Biochemist: What surface does this nanobody cover on its target, a SAM-dependent methyltransferase from Streptomyces?

The target sequence is: MNRAAYWDLYKPSSPHGAPPDPLPVGWTPYAGHGPGVELLAEPRTALELGSGEGREAAWLARSGVRVTGVDVSPVQVARARRWWAGVGGLDFVCEDVETYAARTERVGDVVYSIWGAAWFCDPASLFPLVRRRLAPGGRFVFSHGETAPELYGPEVLRPRADVPGVPRWSYPPQEWEALLKAAGFSAAQVEVVPGPEGGRGTVVGVGWTGP

The starting binder is: EVQLVESGGGLVQPGGSLRLSCAASGRTSFLPFWAWYRQAPGKGRELVAGIDIDGDTYYADSVKGRFTISRDNAKNTLYLQMNSLRPEDTAVYYCVASGLPREQLLRNPDSPYTYWGQGTLVTVSS

Predicted structure:
């Protein structure tokens, strides 16, 4: 499902000028909180699903990783390409993440999603595609917000009545682990990282491919 | 930060048994491979036994059939049961937990994503 119109309206970090600084890979909305880039281990290649403005992809590319960012929004991809044009080893693709993952023959060390495609695509469709894009010994790492149990399952997120909704999927950690295992990951671990001072928790998940 | 504390080392006669324990604390999630390494006097560190997140185990040829690695996730503790001990098993034994899979750990045991305990001495002597 193409949801570009929804994401084209997403407000930029720097609407009027120079690119913001690259942003170190993190999984929660709280700076310096919870796990960081170590969940990716030491990849040579990485694929980001829902790369948005490309700040994390650029940071990771500057550290020597060959990074591809995929985002459905032409506005976001054009911005990311402009902002990070000087960063070697970094490419952005404007495409639906499920369509890209299905058509590409590229296989890499990690696939990751930071509050991105992993909960805005049906995991029953997306996770098998992601598994096929990972080399042996690879991993898929994702994060998104914790939700109340009454919201588990698929839902349509509508921030305003006058815009189209976007589908979203939320599950408890054990169900996310089961979805990863069903998709062919050899191991899975999903947990909630508690927010600081009672703030919103973050679901963080890792699926590993076998050797 | 991950902290690993070994215990259970000591002096034992050849043919004896010891059980090493490693208590883990801090953020121990998302560490797919756990292991025991040892370092004998004048030698490099070597992998003794490992266990992955699926529960699959790996052993050095020199200890296979004599040592058993296990992990209790509820207690956040790694174990090494050492039976039929020989003088050549004398070493400092280190608990290791890693964000790297086994093959990457073997290639780079000093990675910042790999955590080491302080070690516990095992001496096998008459």
């Amino acid at each position: 499902m193409n949801r570009a119109a929804y994401w084209d309206l997403y407000k930029p970090s720097s609407p009027h000028g120079a690119p913001p600084d690259p942003l170190p890979v993190g999984w929660t909305p709280y700076a310096g909180h919870g796990p960081g880039v170590e969940l990716l281990a030491e990849p040579r290649t990485a694929l980001e699903l829902g790369s948005g403005e490309g700040r994390e992809a650029a940071w990771l590319a500057r550290s020597g990783v060959r990074v591809t960012g995929v985002d459905v929004s032409p506005v976001q991809v054009a911005r990311a390409r402009r902002w990070w044009a000087g960063v070697g080893g970094l490419d952005f693709v404007c495409e639906d993440v499920e369509t890209y993952a299905a058509r590409t023959e590229r296989v890499g060390d990690v696939v990751y999603s930071i509050w991105g495609a992993a909960w805005f695509c049906d995991p029953a469709s997306l996770f098998p595609l992601v598994r096929r894009r990972l080399a042996p010994g690879g991993r898929f790492v994702f994060s998104h917000g914790e939700t109340a149990p009454e919201l588990y399952g698929p839902e349509v997120l509508r921030p305003r009545a006058d815009v189209p909704g976007v589908p979203r999927w939320s599950y408890p950690p054990q169900e996310w682990e089961a979805l990863l295992k069903a998709a062919g990951f050899s191991a899975a671990q999903v947990e909630v990282v508690p927010g600081p001072e009672g703030g919103r928790g973050t679901v963080v998940g890792v699926g590993w491919t076998g050797p | 930060e991950v902290q690993l504390v070994e215990s259970g080392g000591g002096l034992v006669q050849p043919g004896g048994s010891l059980r090493l324990s490693c208590a883990a604390s801090g953020r121990t999630s998302f560490l797919p491979f756990w292991a025991w390494y040892r370092q004998a006097p004048g030698k490099g560190r070597e992998l003794v036994a490992g266990i992955d997140i699926d529960g699959d185990t790996y052993y050095a040829d020199s200890v296979k059939g004599r040592f058993t690695i296990s992990r209790d996730n509820a207690k956040n503790t790694l174990y090494l049961q050492m039976n039929s001990l020989r003088p050549e098993d004398t070493a400092v034994y280190y608990c290791v937990a890693s964000g790297l899979p086994r093959e990457q750990l073997l290639r780079n045991p000093d990675s910042p994503y790999t955590y080491w305990g302080q070690g516990t001495l095992v001496t096998v002597s008459s």

Structural biologist: It covers strands bearing several hydrophobic side chains, plus a neighbouring helix and loop that carry glutamates. All structures and binding outcomes here are computed estimates, and none is measured. Numbering runs sequentially along each chain, without an antibody scheme.

Biochemist: Each trial is compared with the best binder so far, the working design. What do you predict for target engagement with p.Arg27Leu?

Structural biologist: Probably much weaker engagement. Binder Arg27, in CDR1, forms a salt bridge with Glu38 on the target's helix. Leucine cannot pair with that charge, which may explain why the variant has no reliable modelled pose.

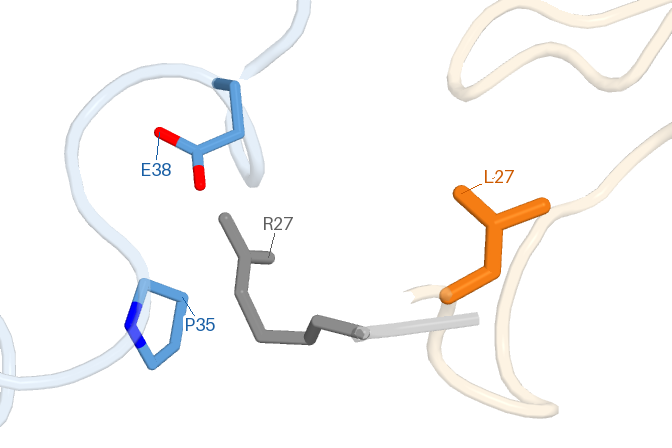
The p.Arg27Leu variant is overlaid on the earlier pose, with the old side chain gray, the new one orange, and target Pro35 and Glu38 blue. Each close-up shows one of several predicted models, with close polar atoms joined by dashes; a bond that most other predictions lack is treated as absent in the text.

Biochemist: In brief, what's the effect of p.Phe30Thr on binding?

Structural biologist: Strongly negative, by prediction. This CDR1 phenylalanine rests against target Leu39, Gln189, Glu191, Val204 and Val206, and its backbone hydrogen-bonds to Gln189. Small, polar threonine probably leaves much of that patch uncovered, and the variant cannot be placed with confidence.

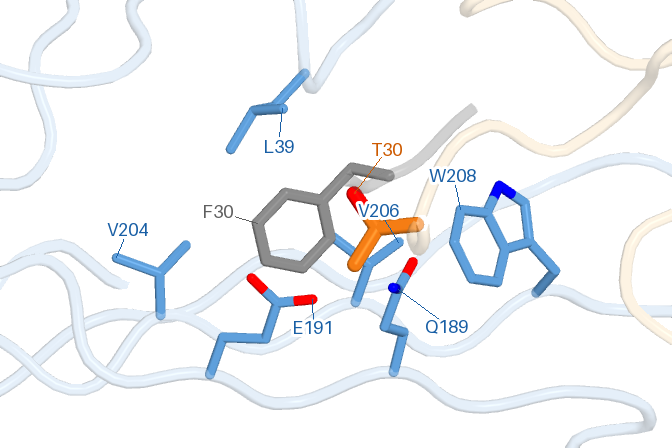
The p.Phe30Thr variant is overlaid on the earlier pose beside target Leu39, Gln189, Glu191, Val204, Val206 and Trp208.

Biochemist: What consequence does p.Asp54Asn have?

Structural biologist: Predicted binding becomes stronger. In CDR2, aspartate only grazes target Ser186 and Ala187, whereas asparagine hydrogen-bonds to the Ser186 backbone. The amide is similar in size but can donate a hydrogen bond, which plausibly suits this strand better. The working design takes on Asn54.

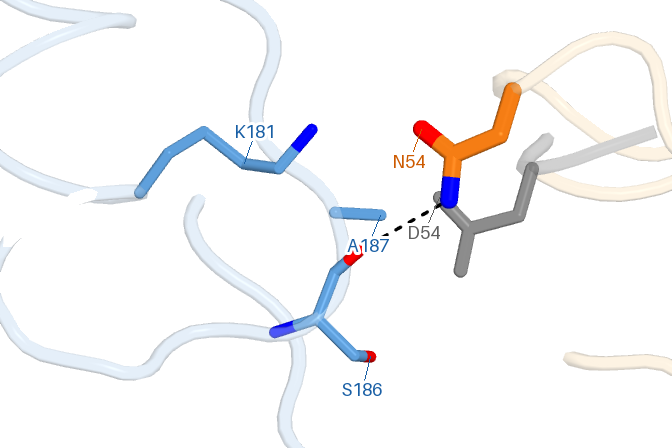
The p.Asp54Asn swap appears with target Lys181, Ser186 and Ala187.

Biochemist: Should I expect p.Gln104Asn to leave binding intact, or change it?

Structural biologist: Expect a change for the worse. Gln104 in CDR3 hydrogen-bonds to the backbone of target Gly137, while asparagine, one methylene shorter, seems unable to reach a lasting partner. Binder Leu100 and Ser111 gain contacts, but binder Glu103 leaves target Pro211, and binder Tyr113 loses its bond to target Ala41.

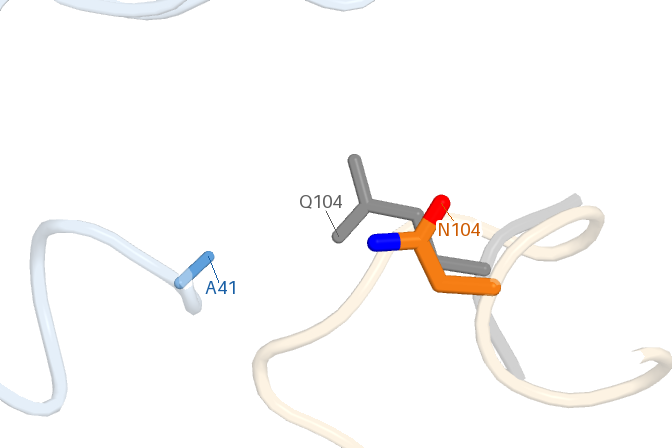
The p.Gln104Asn swap appears near target Ala41, with the old binder overlaid on the new pose.

Biochemist: Would you classify binding with p.Phe30Met as increased, decreased or unchanged?

Structural biologist: Sharply decreased in the prediction, with no dependable pose. Methionine is hydrophobic, but its flexible chain apparently cannot replace a flat ring against target Leu39, Val204 and Val206. Shape seems to matter too.

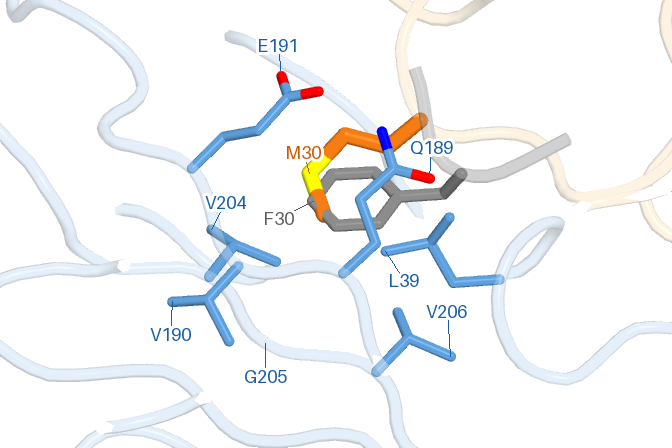
The p.Phe30Met swap is shown among target Leu39, Gln189, Val190, Glu191, Val204, Gly205 and Val206.

Biochemist: What happens to binding in the p.Tyr113Phe variant?

Structural biologist: It likely goes down a long way. Tyr113 in CDR3 lies against target Glu38, Ala41 and Glu42 and hydrogen-bonds to the Ala41 backbone. Phenylalanine lacks only the hydroxyl, yet gives no trustworthy pose, suggesting that the ring's polar group matters.

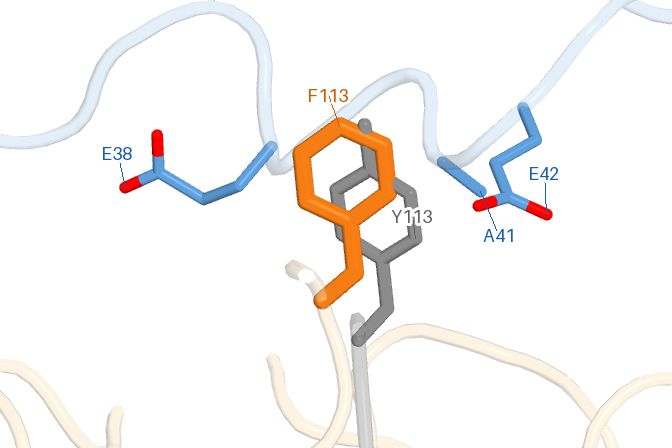
The p.Tyr113Phe swap is drawn with target Glu38, Ala41 and Glu42.

Biochemist: What is your prediction for engagement with p.Arg27Ile?

Structural biologist: Probably far weaker engagement. In the current working design, Arg27 hydrogen-bonds to the backbone of target Gly34. Isoleucine instead leans on target Pro35, and the binder shifts, losing contacts with target Gln189 and Ser186. Together with leucine, this suggests that hydrophobic bulk cannot replace arginine's long polar reach.

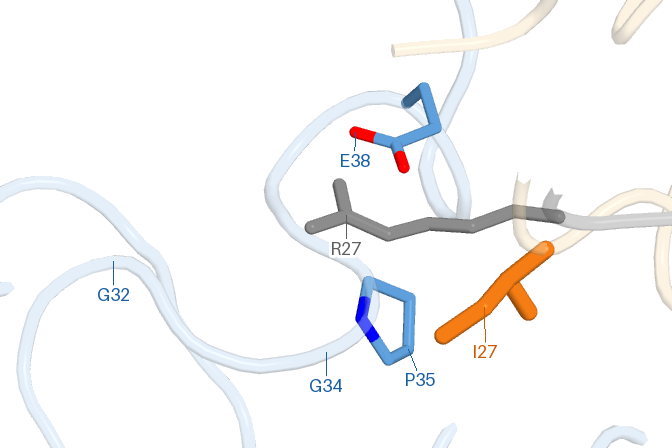
The p.Arg27Ile swap appears beside target Gly32, Gly34, Pro35 and Glu38.

Biochemist: What's the effect of p.Leu100Ser?

Structural biologist: Negative, as modelled. Leu100 in CDR3 only brushes target Ala41 and Arg139, and serine just brushes Arg139. Such light contacts explain little, but binder Tyr113 also loses its bond to the Ala41 backbone, so the cost may be indirect.

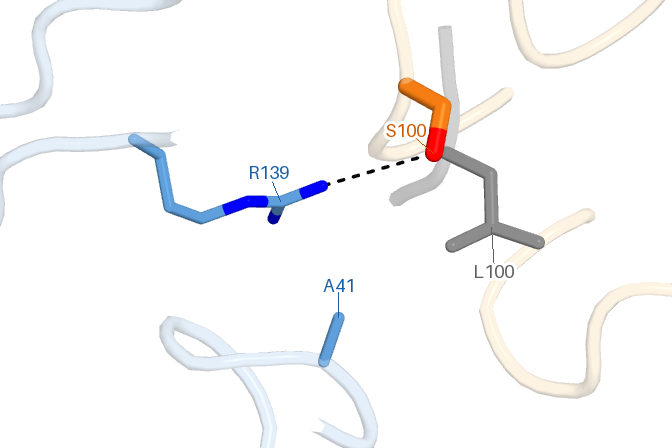
The p.Leu100Ser swap is shown with target Ala41 and Arg139.

Biochemist: What does p.Tyr113Trp do to binding?

Structural biologist: Computed binding becomes much weaker, and no convincing pose emerges. Tryptophan can donate a hydrogen bond, but its donor sits elsewhere on a larger ring system. It may not fit where tyrosine meets target Glu38, Ala41 and Glu42.

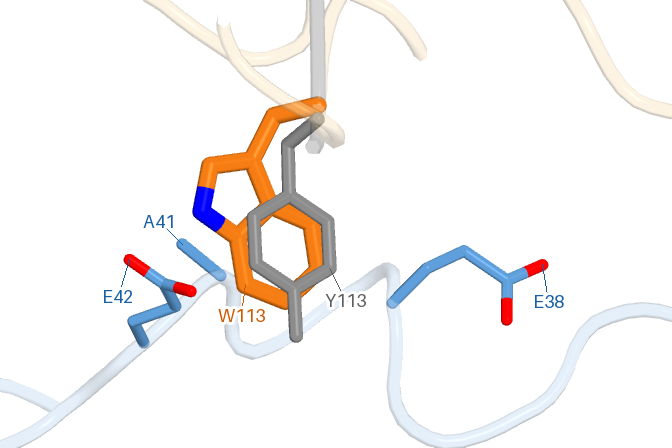
The p.Tyr113Trp swap appears with target Glu38, Ala41 and Glu42.

Biochemist: Would p.Phe30Lys preserve binding or alter it?

Structural biologist: It is predicted to alter it greatly for the worse, leaving the pose uncertain. Lysine could in principle pair with target Glu191, but it brings charge to the leucine and valines that phenylalanine covers. Like threonine and methionine, it lacks the broad ring this patch seems to prefer.

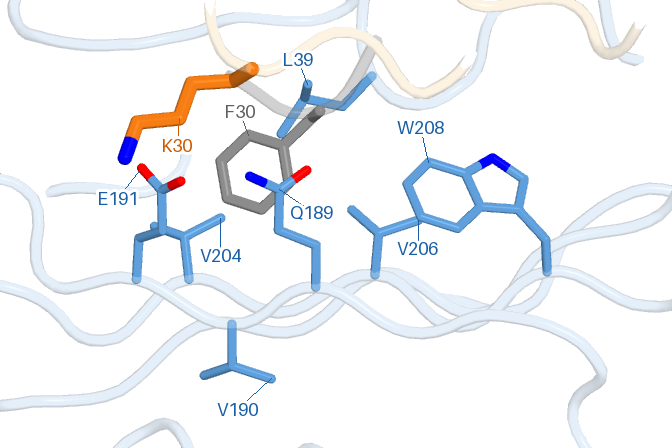
The p.Phe30Lys variant is overlaid on the earlier pose among target Leu39, Gln189, Val190, Glu191, Val204, Val206 and Trp208.

Biochemist: Is binding increased, decreased or unchanged with p.Pro32Tyr?

Structural biologist: Decreased, according to the prediction. Either residue at this CDR1 position sits against target Trp208, but other contacts rearrange. Binder Leu100 gains packing, while binder Ile53 and Glu103 lose theirs on target Gln189 and Pro211, respectively. Proline's rigidity may help shape the loop, though the contacts don't settle that.

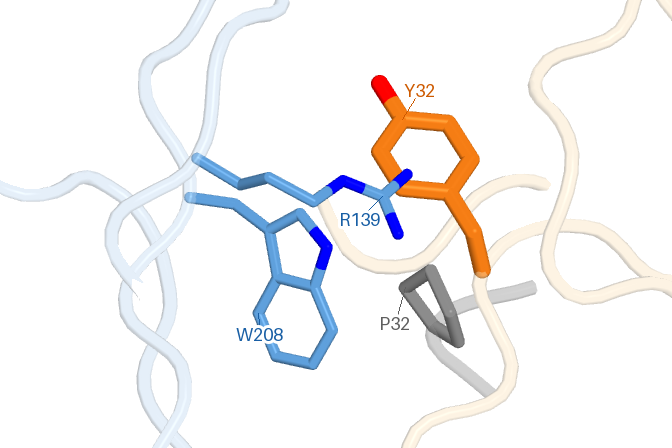
The p.Pro32Tyr swap is drawn beside target Arg139 and Trp208.

Biochemist: How does binding fare in the p.Tyr113His variant?

Structural biologist: It likely stays about level. Histidine keeps both the packing against target Glu38, Ala41 and Glu42 and the bond to the Ala41 backbone. A modest ring with a well-placed donor would explain why it serves where phenylalanine and tryptophan do not. The working design retains tyrosine.

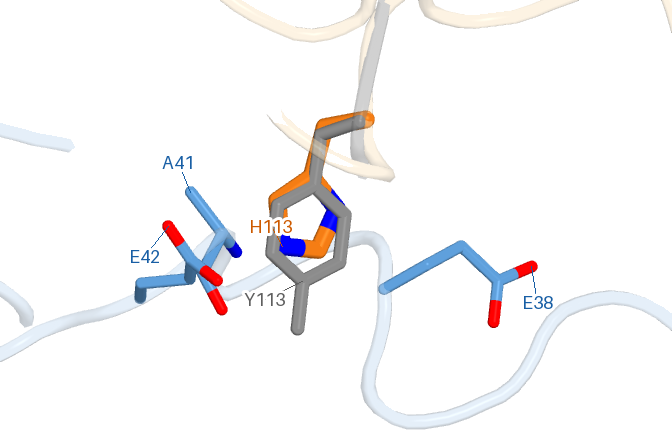
The p.Tyr113His swap is shown against target Glu38, Ala41 and Glu42.

Biochemist: Can you predict how p.Pro101Asn affects engagement?

Structural biologist: Probably stronger engagement. Proline in CDR3 scarcely reaches target Arg139, whereas asparagine's amide offers polar groups, and the residue hydrogen-bonds to the backbone of target Gly137. Binder Leu100 and Asn108 gain contacts with target Glu42, and binder Ser29 with target Gln189. Other contacts with Gln189 and the bond to target Ser186 drop out, so the benefit may reflect a wider adjustment. Asn101 joins the working design.

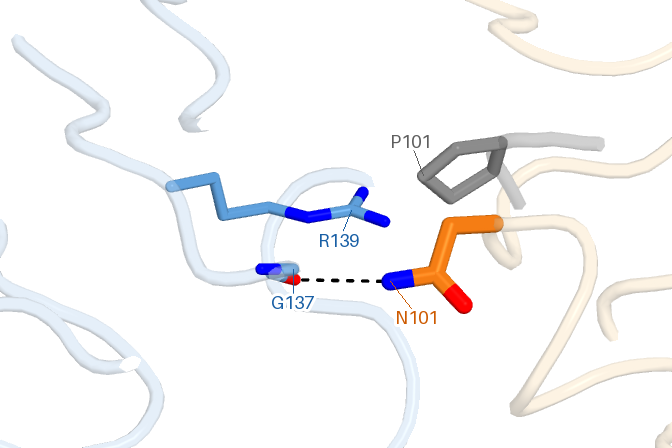
The p.Pro101Asn swap appears with target Gly137 and Arg139.

Biochemist: Briefly, what's the effect of p.Leu100Tyr?

Structural biologist: Strongly negative in the model. Leucine now rests on target Ala41 and Glu42. Tyrosine does too, and adds a hydrogen bond to Glu42, but binder Asn108 and Ser111 both lose theirs to that glutamate. The larger side chain may be displacing more useful partners.

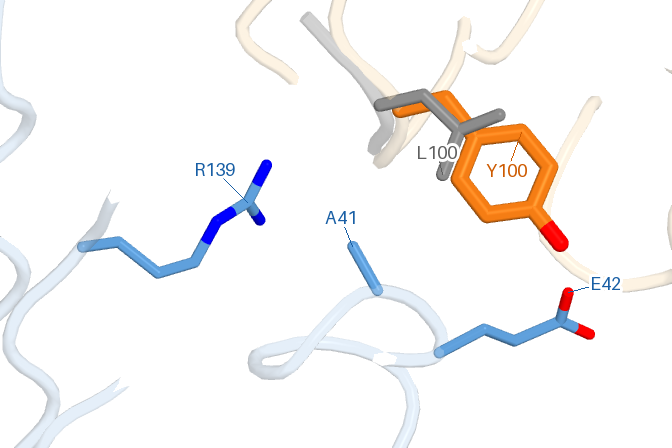
The p.Leu100Tyr swap is drawn with target Ala41, Glu42 and Arg139.

Biochemist: What follows for binding from p.Asn101Gln?

Structural biologist: Very little; predicted binding is about unchanged. The longer amide trades the bond to target Gly137 for packing against Gly137 and Trp208. Binder Asn54 regains its bond to target Ser186, while binder Ser29 leaves target Gln189. These exchanges may cancel, and Asn101 stays.

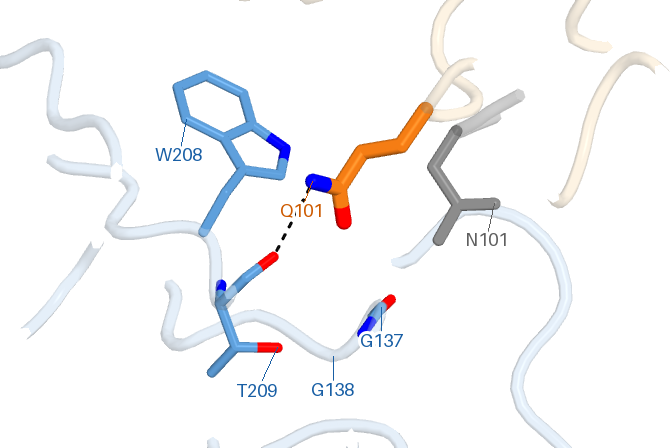
The p.Asn101Gln swap appears among target Gly137, Gly138, Trp208 and Thr209.

Biochemist: Should I expect p.Gly99Tyr to change binding or leave it alone?

Structural biologist: Expect a large change for the better. This CDR3 glycine offers only a backbone hydrogen bond to target Arg139. Tyrosine keeps it and lays a side chain against Glu38 and Leu39 on the target's helix, probably filling space that glycine leaves empty. Binder Phe30 also recovers its backbone bond to target Gln189. Tyr99 is carried forward.

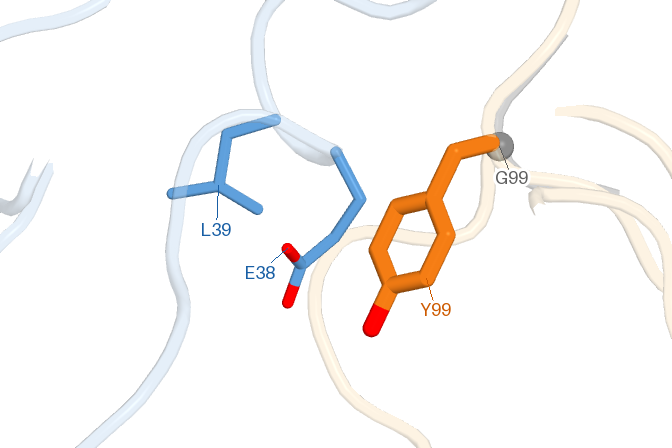
The p.Gly99Tyr swap is shown beside target Glu38 and Leu39.

Biochemist: How would you classify binding with p.Ser29Asn?

Structural biologist: Essentially unchanged, as computed. Both residues hydrogen-bond from CDR1 to target Glu191, and asparagine's extra packing on that glutamate brings no evident benefit. Either small donor seems adequate, so the working design keeps serine.

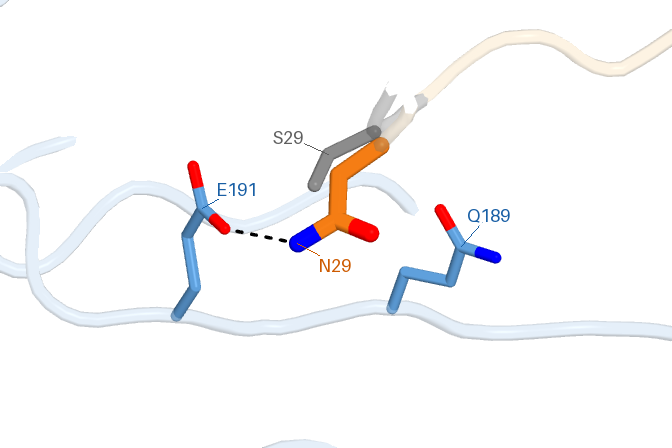
The p.Ser29Asn swap appears with target Gln189 and Glu191.

Biochemist: What happens to binding with p.Ile53Leu?

Structural biologist: It likely stays put. Both isomers sit against target Ala187 and Trp208 from CDR2, suggesting that this hydrophobic contact tolerates different branching. Ile53 remains.

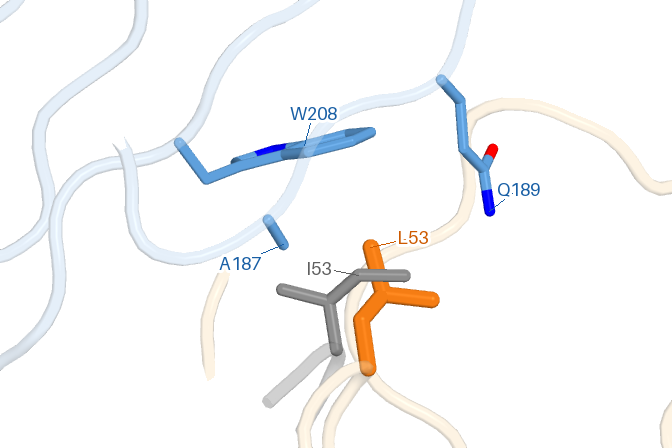
The p.Ile53Leu swap is drawn with target Ala187, Gln189 and Trp208.

Biochemist: Which design ranks highest overall?

Structural biologist: The one combining p.Asp54Asn, p.Pro101Asn and p.Gly99Tyr. Its predicted binding is far better than the starting binder's, and its interface is modelled with confidence.

Its sequence is: EVQLVESGGGLVQPGGSLRLSCAASGRTSFLPFWAWYRQAPGKGRELVAGIDINGDTYYADSVKGRFTISRDNAKNTLYLQMNSLRPEDTAVYYCVASYLNREQLLRNPDSPYTYWGQGTLVTVSS

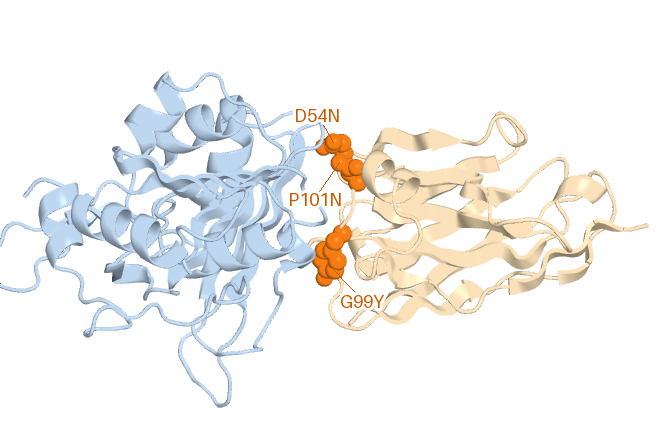
The whole final complex shows the target in pale blue and the binder in pale orange, with side chains that differ from the start as orange spheres.

Biochemist: So what does this target want from a binder?

Structural biologist: The predictions favor aromatic packing around target Leu39, with binder Phe30 covering the nearby strand valines and Tyr99 against the helix. They also favor binder Pro32 and either isoleucine or leucine at 53 against target Trp208, and binder Leu100 beside target Ala41 and Glu42.

Around that packing, they favor polar groups with suitable reach. Binder Arg27 pairs with target Glu38, a small donor at 29 meets target Glu191, and binder Asn108 and Ser111 bond to target Glu42, although neither of those two is varied. Neutral amides suit binder positions 54, 101 and 104, with either length tolerated at 101 and glutamine preferred at 104, where it ends up bonding to the Glu42 backbone. Position 113 suits tyrosine or histidine, though its bond to target Ala41 is absent from the final model and may not be the whole explanation.

The predictions argue against replacing the binder's Phe30 ring, making 27 aliphatic, putting tyrosine at 32, or using phenylalanine or tryptophan at 113. At 100, they disfavor both shrinking to serine and growing to tyrosine, whose added hydrogen bond appears to come at its neighbours' expense.